Interviewer: The target is UPF0235 protein HYPDE_39368, from Pseudomonadota: MSDVRDGAFPERKPWRHGAACVIAHFRLTPKSSKDAVEGVTSTSDGPAFQARVRAVPEHGAANEALEELVARWLNLPKRSVSLASGGKSRLKALRIAGEPEALDRLLQMKINEFQR

The starting design is an 88-residue minibinder: SSRERDKRELRRAGRRLLRVVNEGRYGLFEAALDETVFWARRLGLEDHARNFRSNARAAFADFERTGDERIFRLLARRLVDGLLDEIQ

Where do they meet?

Designer: Binder helices 3 and 4 lie against a target loop containing Asn75, Leu76 and Pro77, and a target helix bearing Glu101, Ala102, Arg105 and Met109. Every structure and binding outcome here is computed, with nothing measured in an assay.

Interviewer: True or false: changing binder His48 to Asp and Gly82 to Met weakens binding.

Designer: True, predicted binding is far worse. His48 originally rests on target Arg72 and hydrogen-bonds through its backbone to target Asn75, while Gly82 grazes the target loop. Methionine may crowd that loop, but the variant has no reliable placement, and I cannot separate the changes.

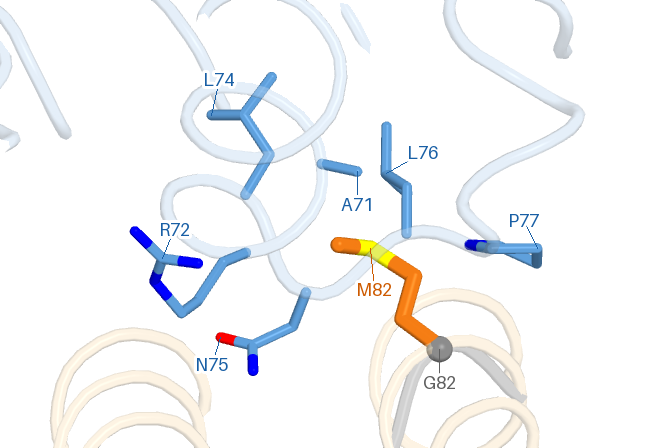
Binder Gly82 to Met, overlaid on the earlier pose near target Asn75, Leu76 and Pro77, with the old side chain gray, the new orange and target residues blue. The close-ups each come from a single predicted structure, whose polar contacts are dashed; the text counts only contacts that most of the models share.

Interviewer: Does the variant with His48 to Ser and Ile71 to Lys lose affinity?

Designer: Yes, the predicted loss is large, and its position on the target is uncertain. Ile71 lies against target Glu101 and Arg105, where lysine could be repelled by the arginine, though losing the histidine may also matter.

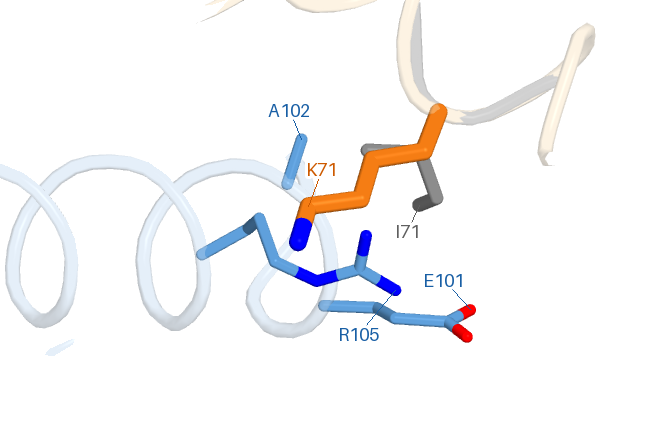
Binder Ile71 to Lys, overlaid on the earlier pose near target Glu101, Ala102 and Arg105.

Interviewer: I'm curious whether Ala58 to Tyr with Ile71 to Leu holds the target more firmly.

Designer: No, less firmly, as modelled. Tyr58 meets target Met109 as alanine does, and Leu71 adds contact with target Ala102. However, binder Asp68 loses its salt bridge to target Arg105, and binder Arg65 comes near that positive charge, which may explain the cost.

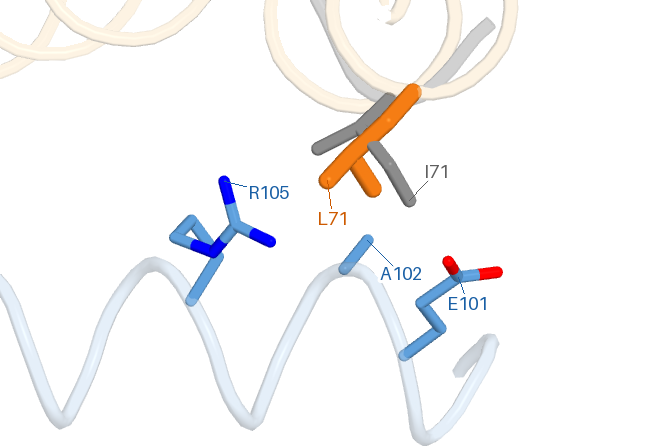
Binder Ile71 to Leu, beside target Glu101, Ala102 and Arg105.

Interviewer: What is the effect of Asp62 to Trp with Leu79 to Thr?

Designer: Negative, by prediction. Thr79 keeps contact with target Asn75, and Trp62 still leans on target Arg105. But that arginine loses its salt bridges to binder positions 62 and 68, suggesting that bulk cannot replace charge pairing.

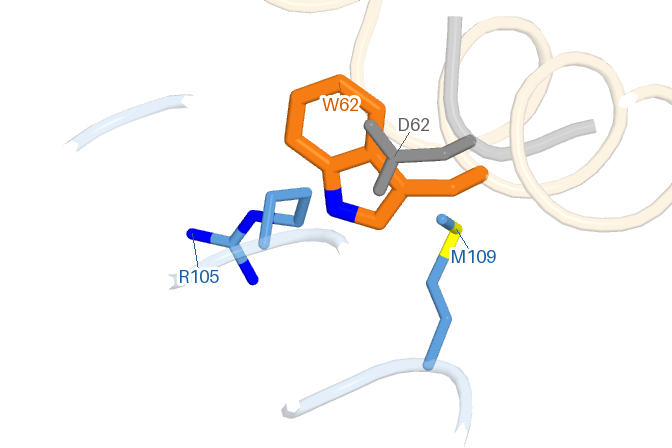
Binder Asp62 to Trp, beside target Arg105 and Met109.

Interviewer: Is the His48 to Arg variant predicted to be the better binder?

Designer: No, predicted far worse. Histidine's packing against target Arg72 gives way to two positive charges close together, which probably repel.

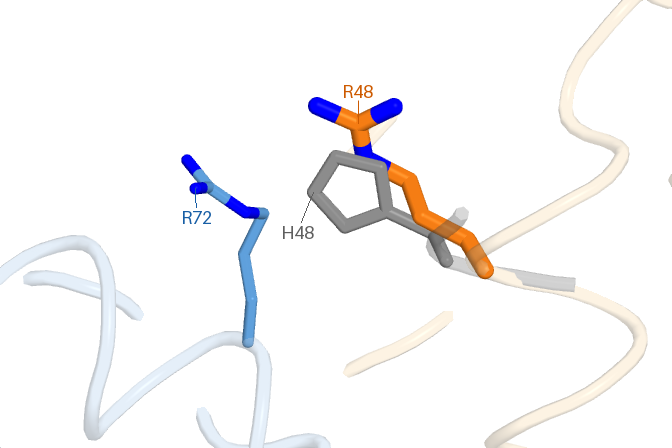
Binder His48 to Arg, beside target Arg72.

Interviewer: Is binding worse or better with Asp68 to Thr and Arg78 to Phe?

Designer: Worse, in the prediction. Phe78 settles against target Leu76, Gly98, Ala102 and Leu103, a largely nonpolar patch that arginine only brushes. Thr68, though, trades a salt bridge with target Arg105 for a hydrogen bond, which may outweigh the added packing.

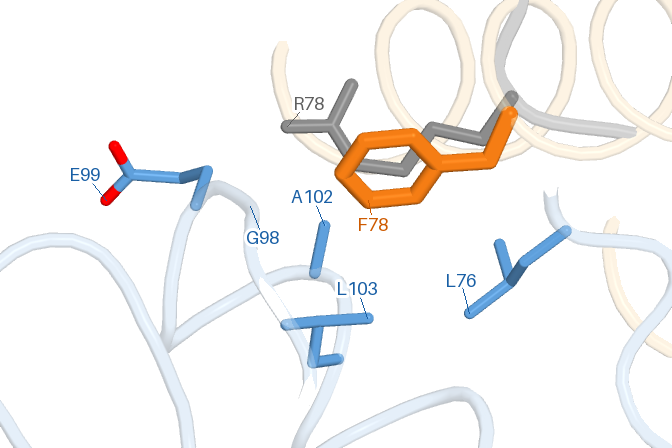
Binder Arg78 to Phe, beside target Leu76, Gly98, Ala102 and Leu103.

Interviewer: True or false: with Arg78 to Glu, binding falls below the best design so far.

Designer: True, it is expected to bind less well. Glutamate also just skims that patch, and binder Leu74 loses contact with target Glu99. An acid may be unwelcome near that negative charge.

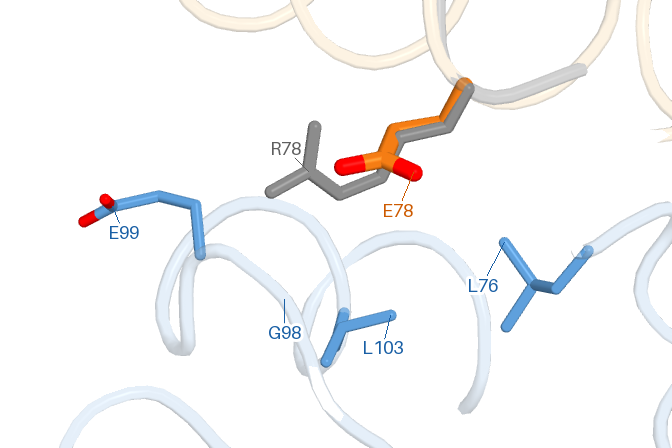
Binder Arg78 to Glu, beside target Leu76, Gly98 and Glu99.

Interviewer: Does the Leu79 to Gln variant lose affinity?

Designer: No, it gains predicted affinity and becomes the best design so far. Leucine simply rests against target Asn75, whereas Gln79 hydrogen-bonds to it and to the backbone of target Leu74. An amide both donates and accepts hydrogen bonds, which seems to suit this polar spot, even though binder His48, Phe52 and Asn55 each lose one.

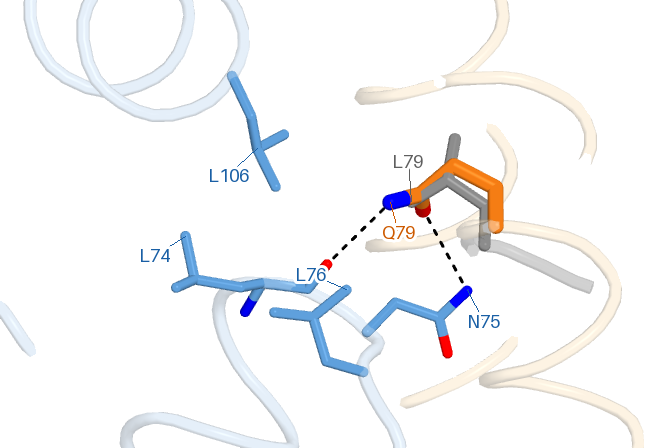
Binder Leu79 to Gln, beside target Leu74, Asn75 and Leu76.

Interviewer: Building on that, I wonder whether Ala58 to Leu binds the target more firmly.

Designer: No, about as firmly, by prediction, so alanine stays. Both side chains touch target Met109, and the extra bulk appears to add little.

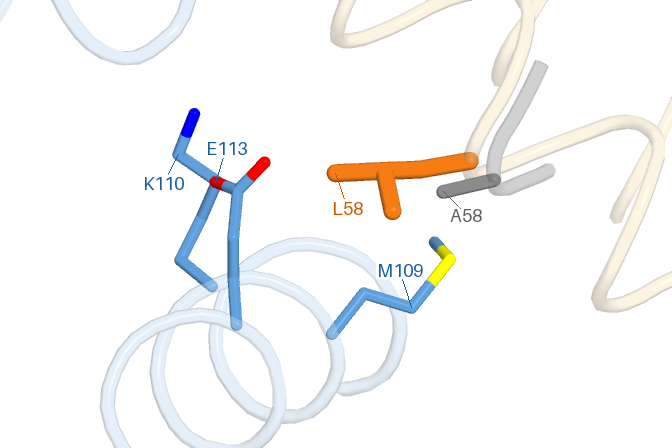
Binder Ala58 to Leu, beside target Met109, Lys110 and Glu113.

Interviewer: Briefly, what is the effect of Ile71 to Arg with Gln79 to Tyr?

Designer: Strongly negative, as computed, with no dependable bound arrangement. Tyrosine removes the amide bonded to target Leu74 and Asn75, while arginine would bring positive charge near target Arg105. Either could be responsible.

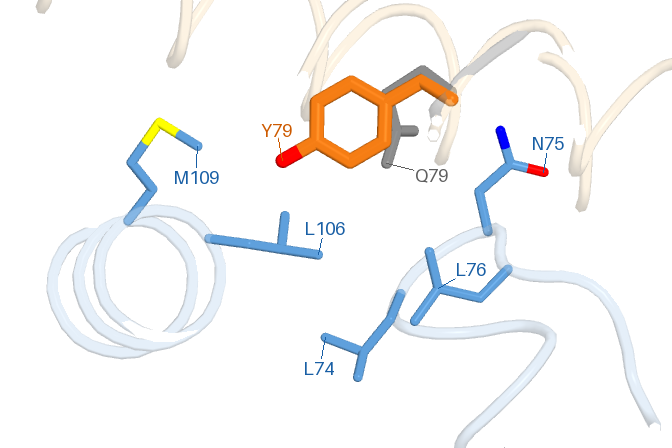
Binder Gln79 to Tyr, overlaid on the earlier pose near target Leu74, Asn75 and Leu106.

Interviewer: Does Phe52 to Met with Ile71 to Arg make the better binder?

Designer: No, it is predicted far worse, again without a reliable placement. Phe52 hardly reaches target Asn75, though it might support the binder's fold. Each variant with a positive residue at 71 fares badly, suggesting repulsion from target Arg105, but none isolates that change.

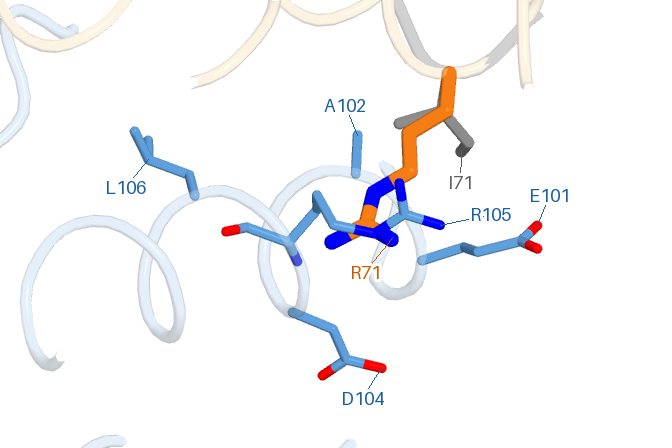
Binder Ile71 to Arg, overlaid on the earlier pose near target Glu101, Ala102 and Arg105.

Interviewer: Is binding worse or better with Arg53 to Glu and Arg78 to Met?

Designer: Better, as predicted, and both changes carry forward. In the preceding design, Arg78 touches target Leu76 and hydrogen-bonds to the backbone of target Ala97. Methionine gives up that bond but nestles against target Leu76, Ala102 and Leu103. This nonpolar fit is a plausible reason, although position 53, with no lasting target contact either way, could help indirectly.

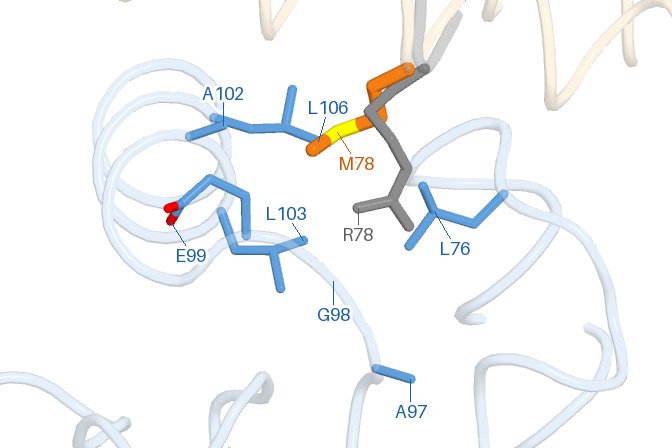
Binder Arg78 to Met, beside target Leu76, Ala97, Ala102 and Leu103.

Interviewer: True or false: adding His48 to Arg and Leu75 to Ile weakens binding.

Designer: False, predicted binding improves, and both are kept. Where histidine only rests on target Arg72, Arg48 also hydrogen-bonds to target Asn75 and the backbones of target Ala71 and Leu76. Ile75 retains contact with target Ala102 and Arg105 but loses target Leu106. Arg48 alone fares badly in the starting design, so its value seems to depend on Ile75 or the changes already adopted.

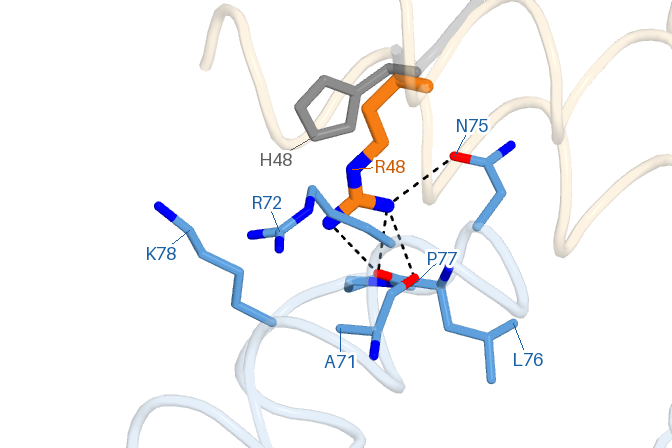
Binder His48 to Arg, beside target Ala71, Arg72, Asn75 and Leu76.

Interviewer: Does the variant with Phe52 to Gln and Gly82 to Tyr lose affinity?

Designer: Yes, a great deal, by prediction. Position 52 still hardly meets the target, while Tyr82 presses on target Asn75, Leu76 and Pro77. Binder Asn51 and Ser54 lose their hydrogen bonds to target Lys110 and Glu113, so the ring may wedge the binder out of position.

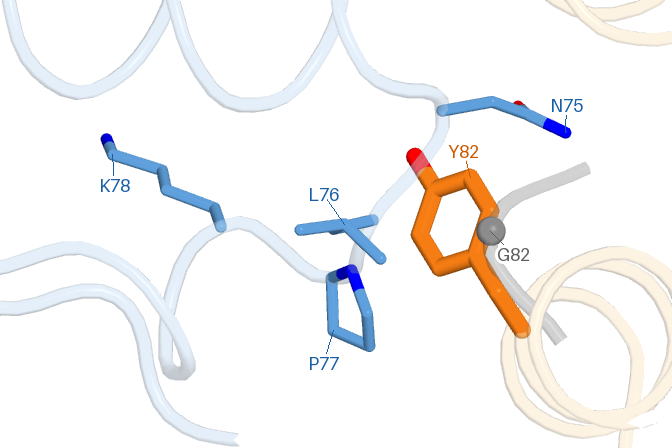
Binder Gly82 to Tyr, beside target Asn75, Leu76 and Pro77.

Interviewer: I'd like to know whether Ala58 to Val with Gly82 to Asp gives a firmer hold.

Designer: No, the modelled hold is far weaker. Val58 adds contact with target Glu113, and Asp82 meets the loop and forms a salt bridge with target Arg72. Yet binder Arg48 loses its hydrogen bonds to the target. Glycine may leave necessary room, though each replacement for it comes with another change.

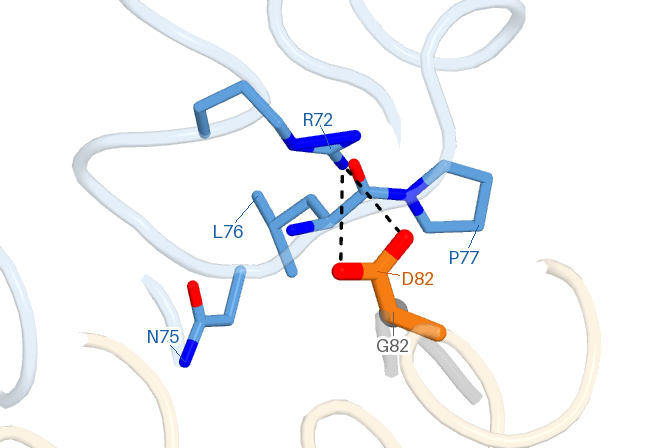
Binder Gly82 to Asp, beside target Arg72, Asn75, Leu76 and Pro77.

Interviewer: How does Arg48 to Glu affect binding?

Designer: Negatively, as computed. Glutamate makes no stable target contact, and binder Asn51 and Ser54 lose hydrogen bonds too. It is shorter than arginine and cannot donate to backbone carbonyls, which probably matters here.

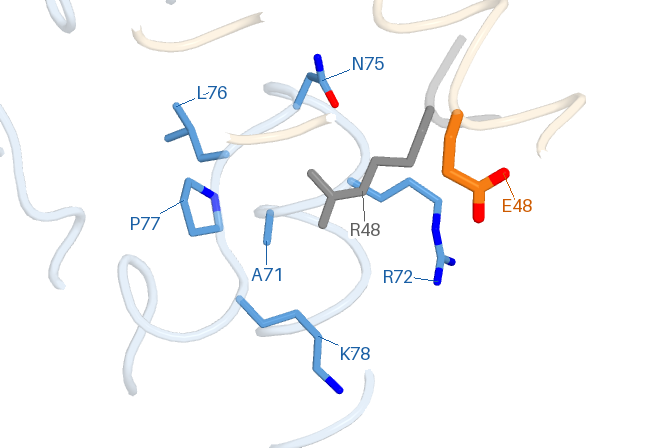
Binder Arg48 to Glu, beside target Ala71, Arg72, Asn75 and Leu76.

Interviewer: Is the variant with Asp62 to Glu and Ile71 to Gln the better binder?

Designer: No, it is predicted comparable, and neither change is kept. Glu62 preserves the salt bridge to target Arg105, while Gln71 touches only that arginine. Binder Asp68 and Arg70 lose their salt bridges, perhaps offset by a new one between binder Glu86 and target Arg72.

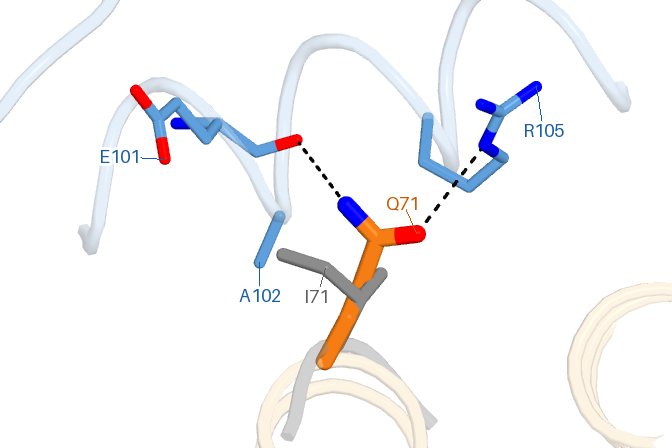
Binder Ile71 to Gln, beside target Glu101, Ala102 and Arg105.

Interviewer: Is binding worse or better with binder Leu74 to Gln?

Designer: Neither; predicted binding is about the same, and leucine stays. Both residues lie against target Glu99 and Ala102, so this position seems to tolerate a polar tip.

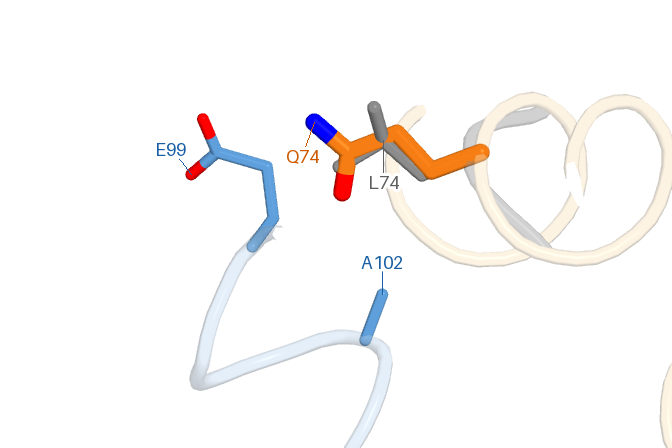
Binder Leu74 to Gln, beside target Glu99 and Ala102.

Interviewer: True or false: Ala59 to Val with Met78 to Gln binds less well than the best design so far.

Designer: True, far less well in the prediction. Val59 keeps alanine's contact with target Met109, but Gln78 reaches only target Leu76, abandoning target Ala102 and Leu103. An amide probably suits that nonpolar patch poorly, though valine's bulk may contribute.

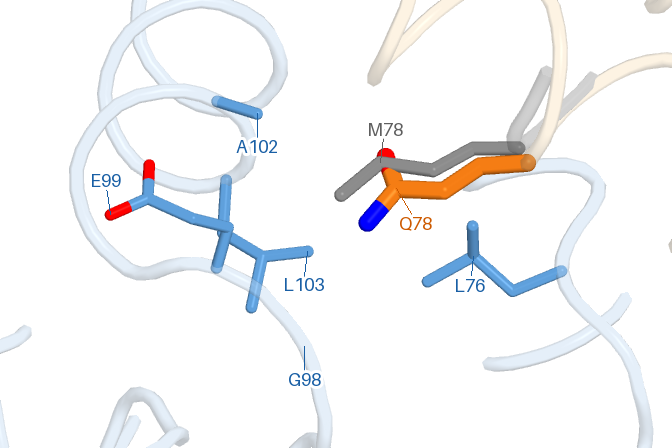
Binder Met78 to Gln, beside target Leu76, Ala102 and Leu103.

Interviewer: Which design comes out best overall?

Designer: The one combining His48 to Arg, Arg53 to Glu, Leu75 to Ile, Arg78 to Met and Leu79 to Gln. It is predicted to bind far better than the start, with a confidently modelled interface. Its sequence is: SSRERDKRELRRAGRRLLRVVNEGRYGLFEAALDETVFWARRLGLEDRARNFESNARAAFADFERTGDERIFRLIARMQVDGLLDEIQ

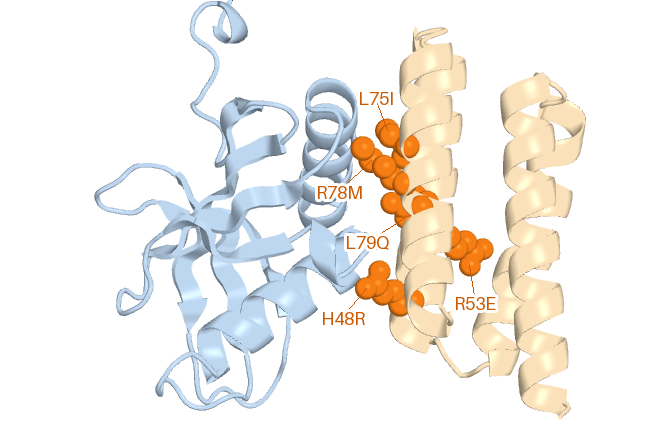
The final complex, with the target pale blue, the binder pale orange and side chains that differ from the start as orange spheres.

Interviewer: What does this target want from a binder?

Designer: The predictions favor hydrogen bonding around target Asn75, supplied by binder Gln79 and, in a suitable sequence context, Arg48. They favor nonpolar methionine at binder position 78, against target Leu76, Ala102 and Leu103. Around target Arg105, they favor acids at binder positions 62 and 68, with uncharged packing from 71 and 75. Binder Asn51, Ser54 and Asn55 add hydrogen bonds to target Lys110 and Glu113, and alanine suffices at binder position 58.

They argue against positive charge at binder position 71, glutamate at 48, glutamate or glutamine at 78, and replacing Gly82. Several of those warnings rest on paired changes, so they are less certain than the predicted benefit of Gln79, which is seen on its own.